Researcher: The target is an ArsC family reductase from a Xanthomonadales bacterium: MKIFGIKNCDKIKKTILWCAQNQRMCYFHDYRVDGTDEELLNHFLKQHPLEELINKKSTTWRNLSDHEKSNLNKNLVINNPTLLIRPIVENNGEITIGFFPEKW

The starting nanobody, numbered sequentially rather than by an antibody scheme, is: EVQLVESGGGLVQTGDSLRLSCAASGSISRIFDMAWFRQAPGKQRELVARVDLLGLTSYADFAKVRFTISRDTAKQTVYLQMSSLRPEDTAVYYCAVNGRFDLYWGQGTQVTVSS

Co-folded model of the target and the binder:
């Protein structure tokens, strides 16, 4: 099971705990520490459009210009990784956006 | 580019203890989970135990009492202390780690428990 997010997020802590409680091998990828690159985004984009990956409640999103918001692209996300929703979870090849243990 | 080297397997008698070691090396930035799996002849590979960077552990039901997993993060090494071994524990024991898109396995170490 692959977990993507930021380590200080409560939902990430819950997801890591869920892995341990359910005897799952997991990998935690921190967007800031382990990086955010085009390969990672292309991997998510196979199942989800870019707009579904964006945390519109983040300060990063709120600080974008109206032009940037209207022209959202991969490079904007790579340069501003805190735009990404956490958690994103990959389990058995299925990518879920958010904390949905019933799908895992 | 991760290499996993298991050691400590061998032939032992019922009731004996054995300590397995697995060292991870290569071009891996961060290992979050390290685990032991086992596979007996004619059976599916099954989880024995896992431990993460936060120290959270999980055990299969058969391992909860008799086996202890631990890790040395500085050495990137995971250990499995096996006590009160039984013939049913006879298997190839594999080390495993998760990467970003992949799961890495060691070559395995044979544990044989005689009556």
């Amino acid at each position: 099971m692959k977990i993507f997010g930021i380590k200080n997020c409560d939902k990430i802590k819950k997801t890591i705990l869920w892995c341990a409680q359910n005897q799952r091998m997991c990998y935690f990828h921190d967007y800031r520490v382990d990086g955010t690159d085009e390969e990672l985004l292309n991997h998510f984009l196979k199942q989800h459009p870019l707009e579904e990956l964006i945390n519109k409640k983040s300060t990063t999103w709120r600080n974008l210009s109206d032009h940037e918001k209207s022209n959202l692209n991969k490079n904007l996300v790579i340069n501003n990784p805190t735009l990404l929703i956490r958690p994103i979870v990959e389990n058995n090849g299925e990518i879920t956006i958010g904390f949905f243990p019933e799908k895992w | 580019e991760v290499q996993l080297v298991e050691s400590g397997g061998g032939l032992v008698q019922t009731g004996d203890s054995l300590r397995l070691s697995c060292a991870a090396s290569g071009s891996i930035s961060r290992i979050f989970d390290m685990a032991w799996f086992r596979q007996a002849p004619g059976k599916q590979r099954e989880l024995v135990a896992r431990v993460d960077l936060l120290g959270l552990t999980s055990y299969a039901d058969f391992a909860k009492v008799r086996f202890t997993i631990s890790r040395d993060t500085a050495k990137q090494t995971v250990y499995l202390q096996m006590s009160s071994l039984r013939p049913e524990d006879t298997a190839v024991y594999y080390c495993a780690v998760n990467g970003r898109f992949d799961l890495y396995w060691g070559q395995g170490t044979q544990v044989t428990v005689s009556s």

Where does it sit?

Modeller: Across the target's strand from Tyr27 to Asp30, the loop holding Met25 and Cys26, and the helix bearing Ile16 and Ala20. All structures and binding outcomes here are computed, not measured.

Researcher: Binder Asp33 in CDR1 touches target Met25 and hydrogen-bonds to Cys26's backbone. In CDR3, Phe101 contacts target Glu39, Leu40 and His43, and Asp102 bonds to Lys2. What happens with D33I, F101L and D102N?

Modeller: Predicted binding increases, making this the parent. Both CDR3 positions let go, while Ile33 lies against Met25 and Cys26, nonpolar neighbours that plausibly suit it better than a charge.

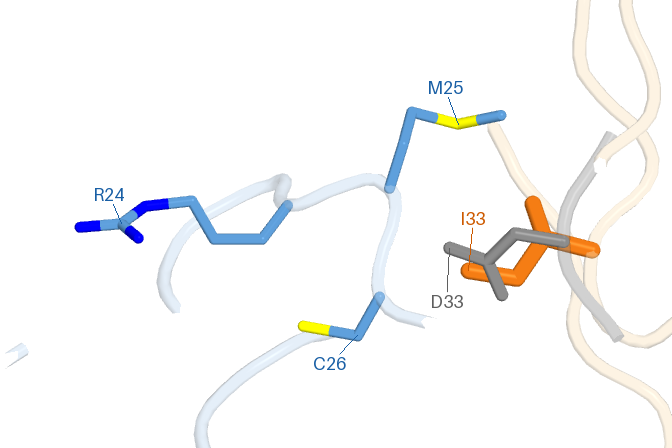
D33I beside target Met25 and Cys26, with the old side chain gray, the new orange and the target blue. The close-ups each come from a single predicted structure, whose polar contacts are dashed; the text counts only contacts that most of the models share.

Researcher: Binder Arg30 in CDR1 salt-bridges target Asp34, Arg100 in CDR3 touches Tyr27 and Asp34, and Ile33 meets Met25 and Cys26. With R30S, I33L and R100G, is binding tightened or loosened?

Modeller: Greatly loosened, by prediction, with no reliable placement. Removing both positive charges near Asp34 may be responsible.

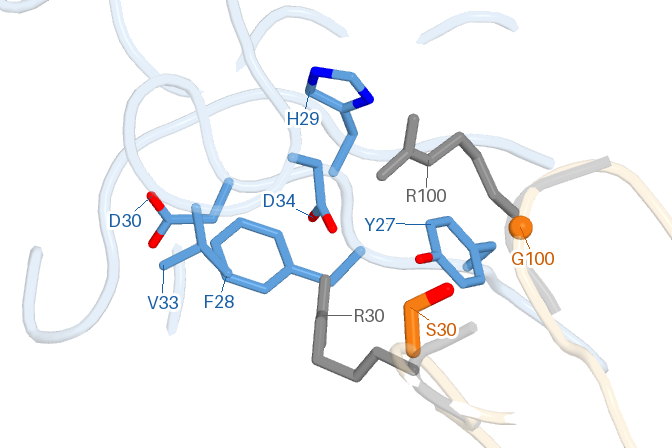
R30S and R100G near target Phe28 and Asp34, overlaid on the parent's pose.

Researcher: Binder Ile28 (CDR1) and Leu53 (CDR2) lack lasting contacts, and Leu103 (CDR3) grazes target Met25. After I28T, L53F and L103Q, is binding more or less avid?

Modeller: More avid in the model, so all three carry forward. Thr28 stays free, Gln103 meets target Tyr27, and Phe53 reaches Lys7, Ile16 and Phe28. The ring probably covers greasy surface that leucine misses.

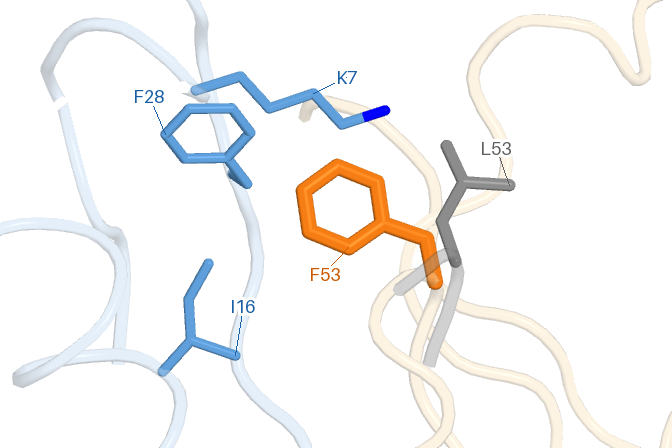
L53F with target Lys7, Ile16 and Phe28.

Researcher: Binder Arg50 in CDR2 bonds to target Arg24's backbone, Asn98 in CDR3 to the Met25 and Cys26 backbone, and Arg100 to His29. Should R50I, N98W and R100T improve things?

Modeller: No, expect a steep decline, without a dependable pose. Isoleucine and tryptophan likely cannot reproduce those backbone bonds.

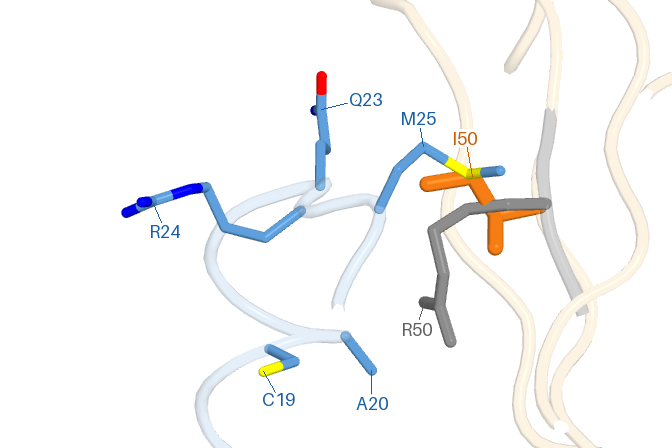
R50I near target Ala20 and Arg24, overlaid on the parent's pose.

Researcher: In CDR2, Leu54 touches target Lys13 and Ile16, and Ser58 bonds to Ala20's backbone. Binder Asn102 skims Tyr27. Do L54T, S58V and N102V enhance binding?

Modeller: No, predicted binding drops sharply, and placement becomes uncertain. Valine lacks serine's hydroxyl and may crowd the helix.

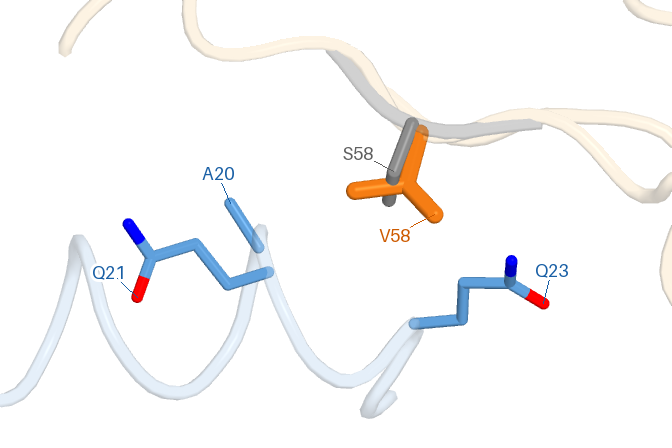
S58V near target Ala20, overlaid on the parent's pose.

Researcher: Binder Arg100 contacts target His29 and Asp34, Leu101 touches Lys2, and Asn102 skims Tyr27. What follows from R100L, L101F and N102S?

Modeller: Computed binding decreases greatly. The neighbours stay the same, so contacts explain little, though leucine loses the His29 hydrogen bond and offers Asp34 no countercharge.

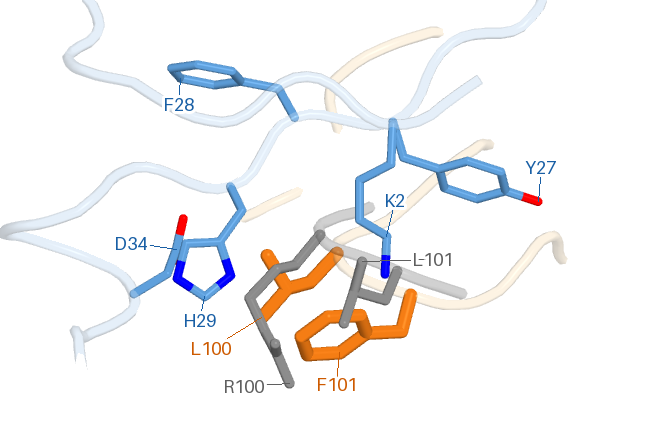
R100L and L101F with target Lys2, His29 and Asp34.

Researcher: In CDR2, Leu54 touches target Lys13 and Ile16, and Leu56 covers Ile16, Leu17 and Ala20. Gly99 in CDR3 brushes Tyr27 and Phe28. Do L54E, L56I and G99A tighten or loosen binding?

Modeller: Tighten, by prediction, giving a new parent. Glu54 and Ile56 only graze the helix, and Ala99 has no stable contact. The gain may be indirect: binder Arg100 now salt-bridges Asp34 and pairs backbones with Phe28, while Leu101 reaches Phe4.

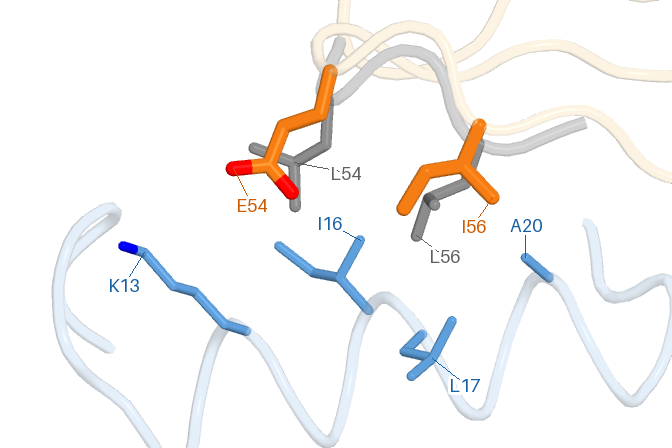
L56I and L54E beside target Lys13, Ile16, Leu17 and Ala20.

Researcher: Binder Arg50 rests on target Ala20 and Met25, Ser58 bonds to Ala20, and Gln103 meets Tyr27. Is binding more or less avid after R50H, S58N and Q103L?

Modeller: Far less, the model suggests, with no convincing pose. Histidine may lack arginine's reach, and asparagine, though polar, may be too large.

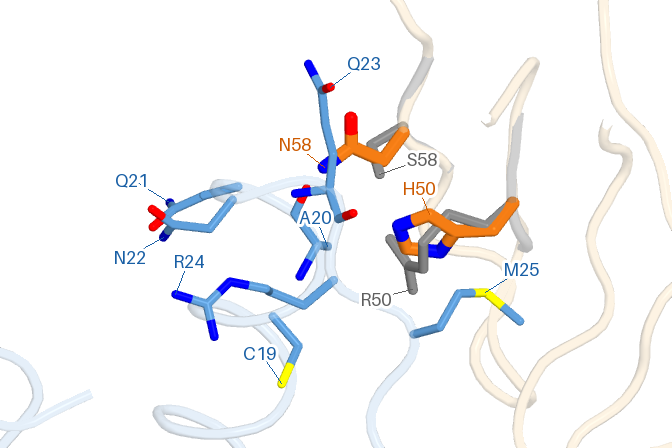
R50H and S58N near target Ala20 and Met25, overlaid on the parent's pose.

Researcher: Phe32 in CDR1 contacts target Ile16, Cys26, Tyr27 and Phe28. Binder Phe53 shares Ile16 and Phe28, and Gln103 meets Tyr27. Should F32Y, F53A and Q103F help?

Modeller: No, expect a large decline and no trustworthy placement. Losing one ring and adding a hydroxyl to the other probably disrupts the hydrophobic cluster.

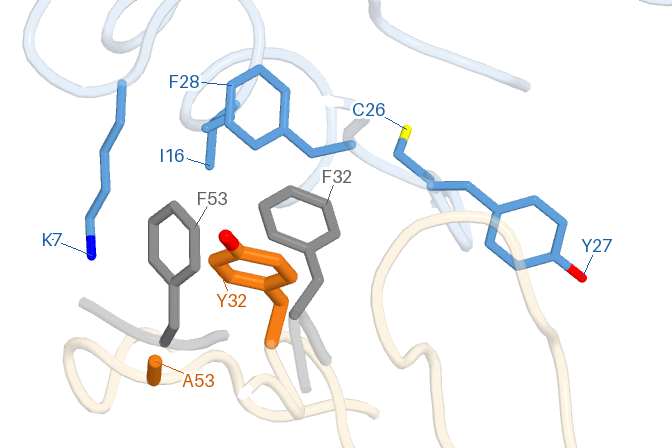
F32Y and F53A with target Ile16, Cys26 and Phe28.

Researcher: Binder Arg50 and Ser58 meet target Ala20, and Glu54 grazes Lys13. Do R50N, E54L and S58T enhance binding?

Modeller: No, predicted binding falls steeply, and the pose is unresolved. Leu54 is tolerated in earlier parents, so suspicion falls on shortening Arg50 or adding threonine's methyl.

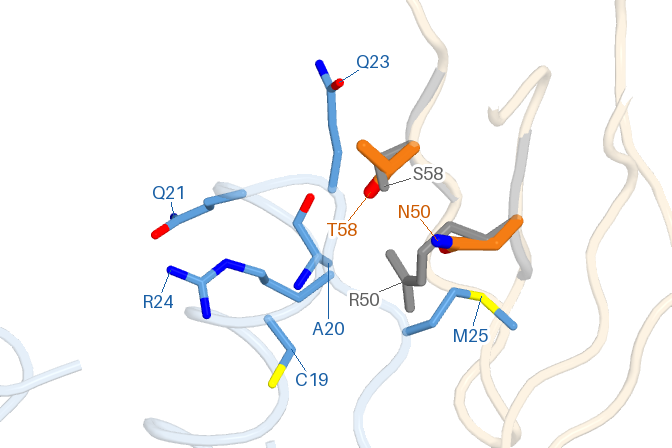
R50N and S58T near target Ala20 and Met25, overlaid on the parent's pose.

Researcher: Binder Arg30 pairs with target Asp34, Phe32 covers Ile16 and the strand, and Asn98 bonds to Met25 and Cys26. What do R30L, F32L and N98F do?

Modeller: Modelled binding decreases sharply, leaving no credible pose. A salt bridge, a central ring and hydrogen bonds go together, and any could matter.

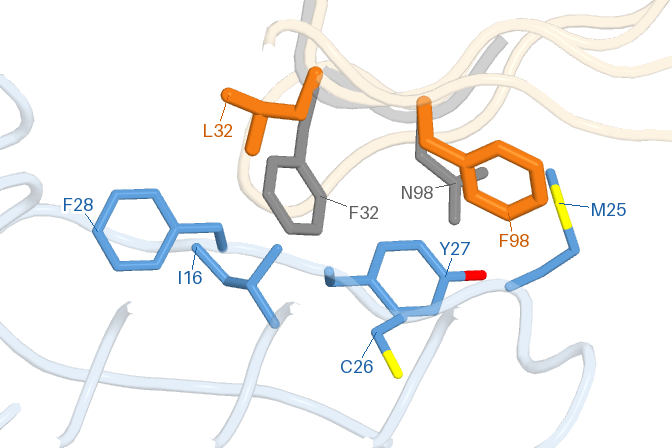
F32L and N98F near target Met25, Cys26 and Phe28, overlaid on the parent's pose.

Researcher: Binder Arg30 and Arg100 both salt-bridge target Asp34, and Leu101 lies on Lys2, Phe4 and His29. With R30L, R100S and L101G, is binding tighter or looser?

Modeller: Much looser, by prediction. Leu30 and Gly101 make only glancing contacts. Ser100 hydrogen-bonds to Asp34, apparently too little to compensate.

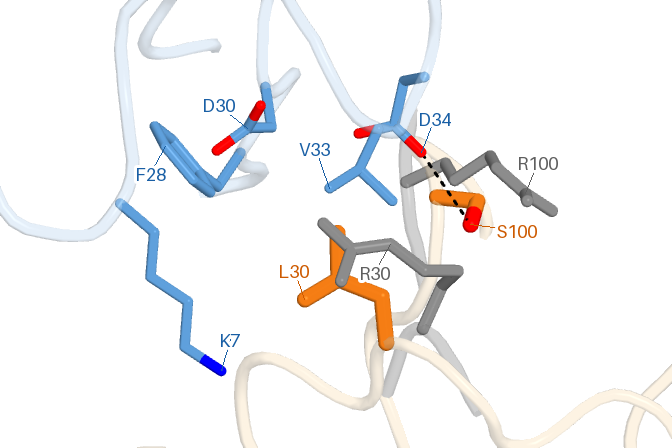
R30L and R100S with target Val33 and Asp34.

Researcher: In CDR2, Ser58 bonds to target Ala20, and Tyr59's backbone to Gln23. Binder Leu101 covers Phe4. More or less avid after S58R, Y59H and L101A?

Modeller: Far less avid in the model, with placement in doubt. Arginine may not fit at 58, and alanine likely uncovers Phe4.

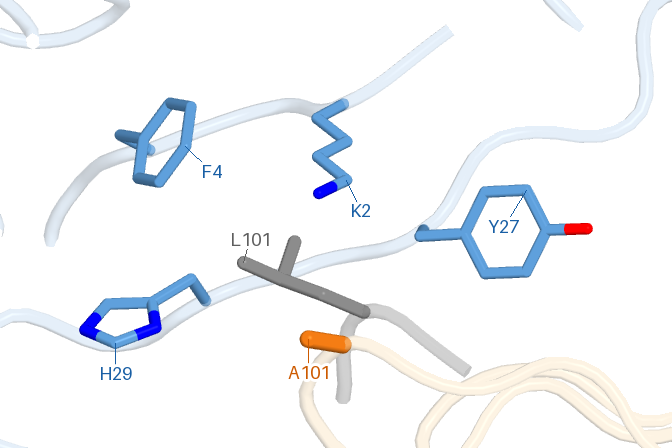
L101A with target Lys2, Phe4 and His29.

Researcher: Binder Arg30 holds target Asp34, Phe32 spans Ile16 and the strand, and Leu101 covers Phe4. Should we expect improvement from R30L, F32W and L101M?

Modeller: No, expect a large decline. Trp32 adds a bond to Cys26's backbone and Met101 spreads further, but Leu30 disengages and binder Arg100 loses its Phe28 bond. Extra contacts seemingly cannot offset those losses.

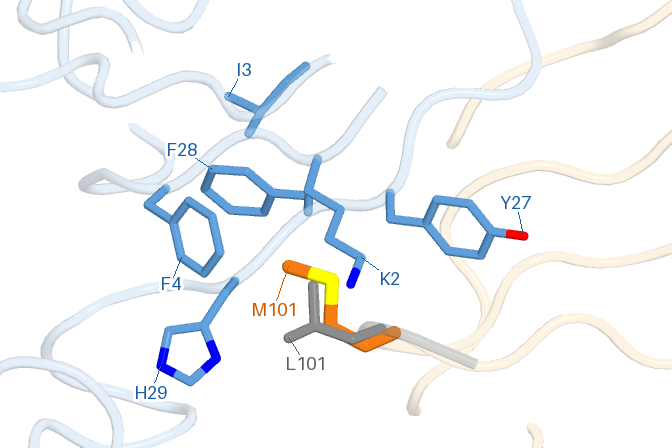
L101M with target Lys2, Phe4, Tyr27, Phe28 and His29.

Researcher: Binder Phe32 reaches target Ile16, Ile33 touches Met25 and Cys26, and Arg100 bonds to Phe28 and Asp34. Do F32W, I33V and R100Y enhance binding?

Modeller: No, they greatly reduce predicted binding. Trp32 misses Ile16, Val33 misses Cys26, and Tyr100 touches Asp34 without either bond, suggesting poorer fit and charge pairing.

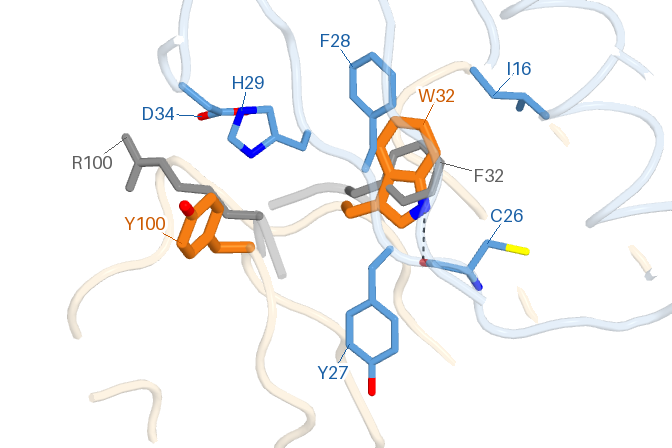
F32W and R100Y with target Ile16, Phe28 and Asp34.

Researcher: Asp52 in CDR2 brushes target Ile16, while binder Ser58 bonds to Ala20 and Arg100 to Phe28 and Asp34. What happens with D52E, S58D and R100T?

Modeller: Computed binding plunges, and no pose is reliable. Aspartate cannot ordinarily donate serine's hydrogen bond, and threonine cannot form a salt bridge, either a plausible cause.

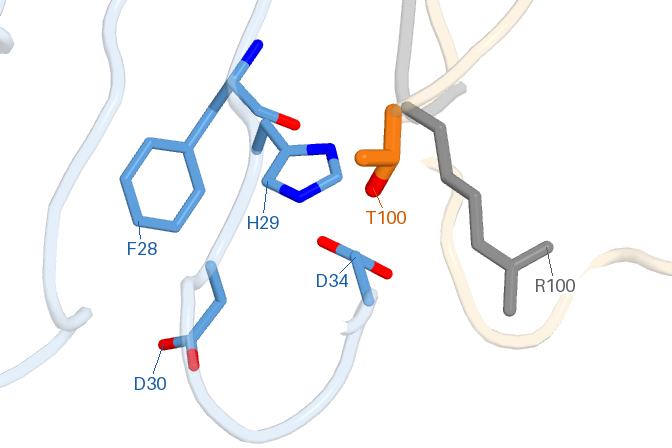
R100T near target Phe28 and Asp34, overlaid on the parent's pose.

Researcher: Binder Arg30 contacts target Val33 and Asp34, Tyr59 bonds to Gln23, and Leu101 covers Phe4. Do R30I, Y59T and L101I tighten or loosen binding?

Modeller: Loosen it greatly, by prediction. Thr59 keeps the backbone bond and Ile30 meets Lys7, Asp30 and Val33 of the target. But Ile101 leaves Phe4 and both Asp34 salt bridges vanish, which probably costs more.

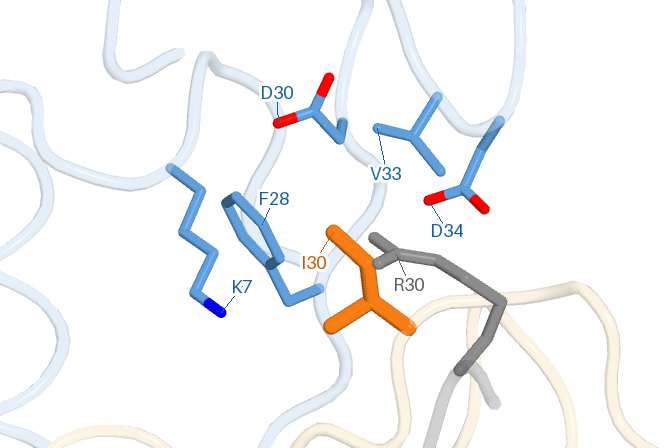
R30I with target Lys7, Asp30, Val33 and Asp34.

Researcher: Which design is best overall?

Modeller: The parent from round seven, predicted to bind far better than the start, carries D33I, F101L, D102N, I28T, L53F, L103Q, L54E, L56I and G99A: EVQLVESGGGLVQTGDSLRLSCAASGSTSRIFIMAWFRQAPGKQRELVARVDFEGITSYADFAKVRFTISRDTAKQTVYLQMSSLRPEDTAVYYCAVNARLNQYWGQGTQVTVSS

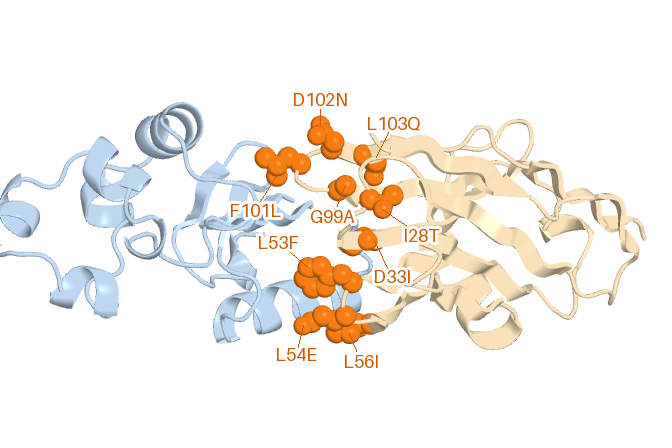
The final complex, target pale blue and binder pale orange, with changed side chains as orange spheres.

Researcher: What does this target want from a binder?

Modeller: The predictions favor phenylalanines at binder positions 32 and 53 over target Ile16 and Phe28, Ile33 against Met25 and Cys26, and Leu101 on Phe4. Around that nonpolar core they favor arginines at 30 and 100 for Asp34, long Arg50 across Ala20 and Met25, and compact Ser58 and Asn98 bonding to the target's backbone.

They disfavor neutralizing or shortening those arginines, enlarging 58 or 98, and resizing the core side chains, even when that adds contacts. Every round changes several residues together, so each single preference remains an inference.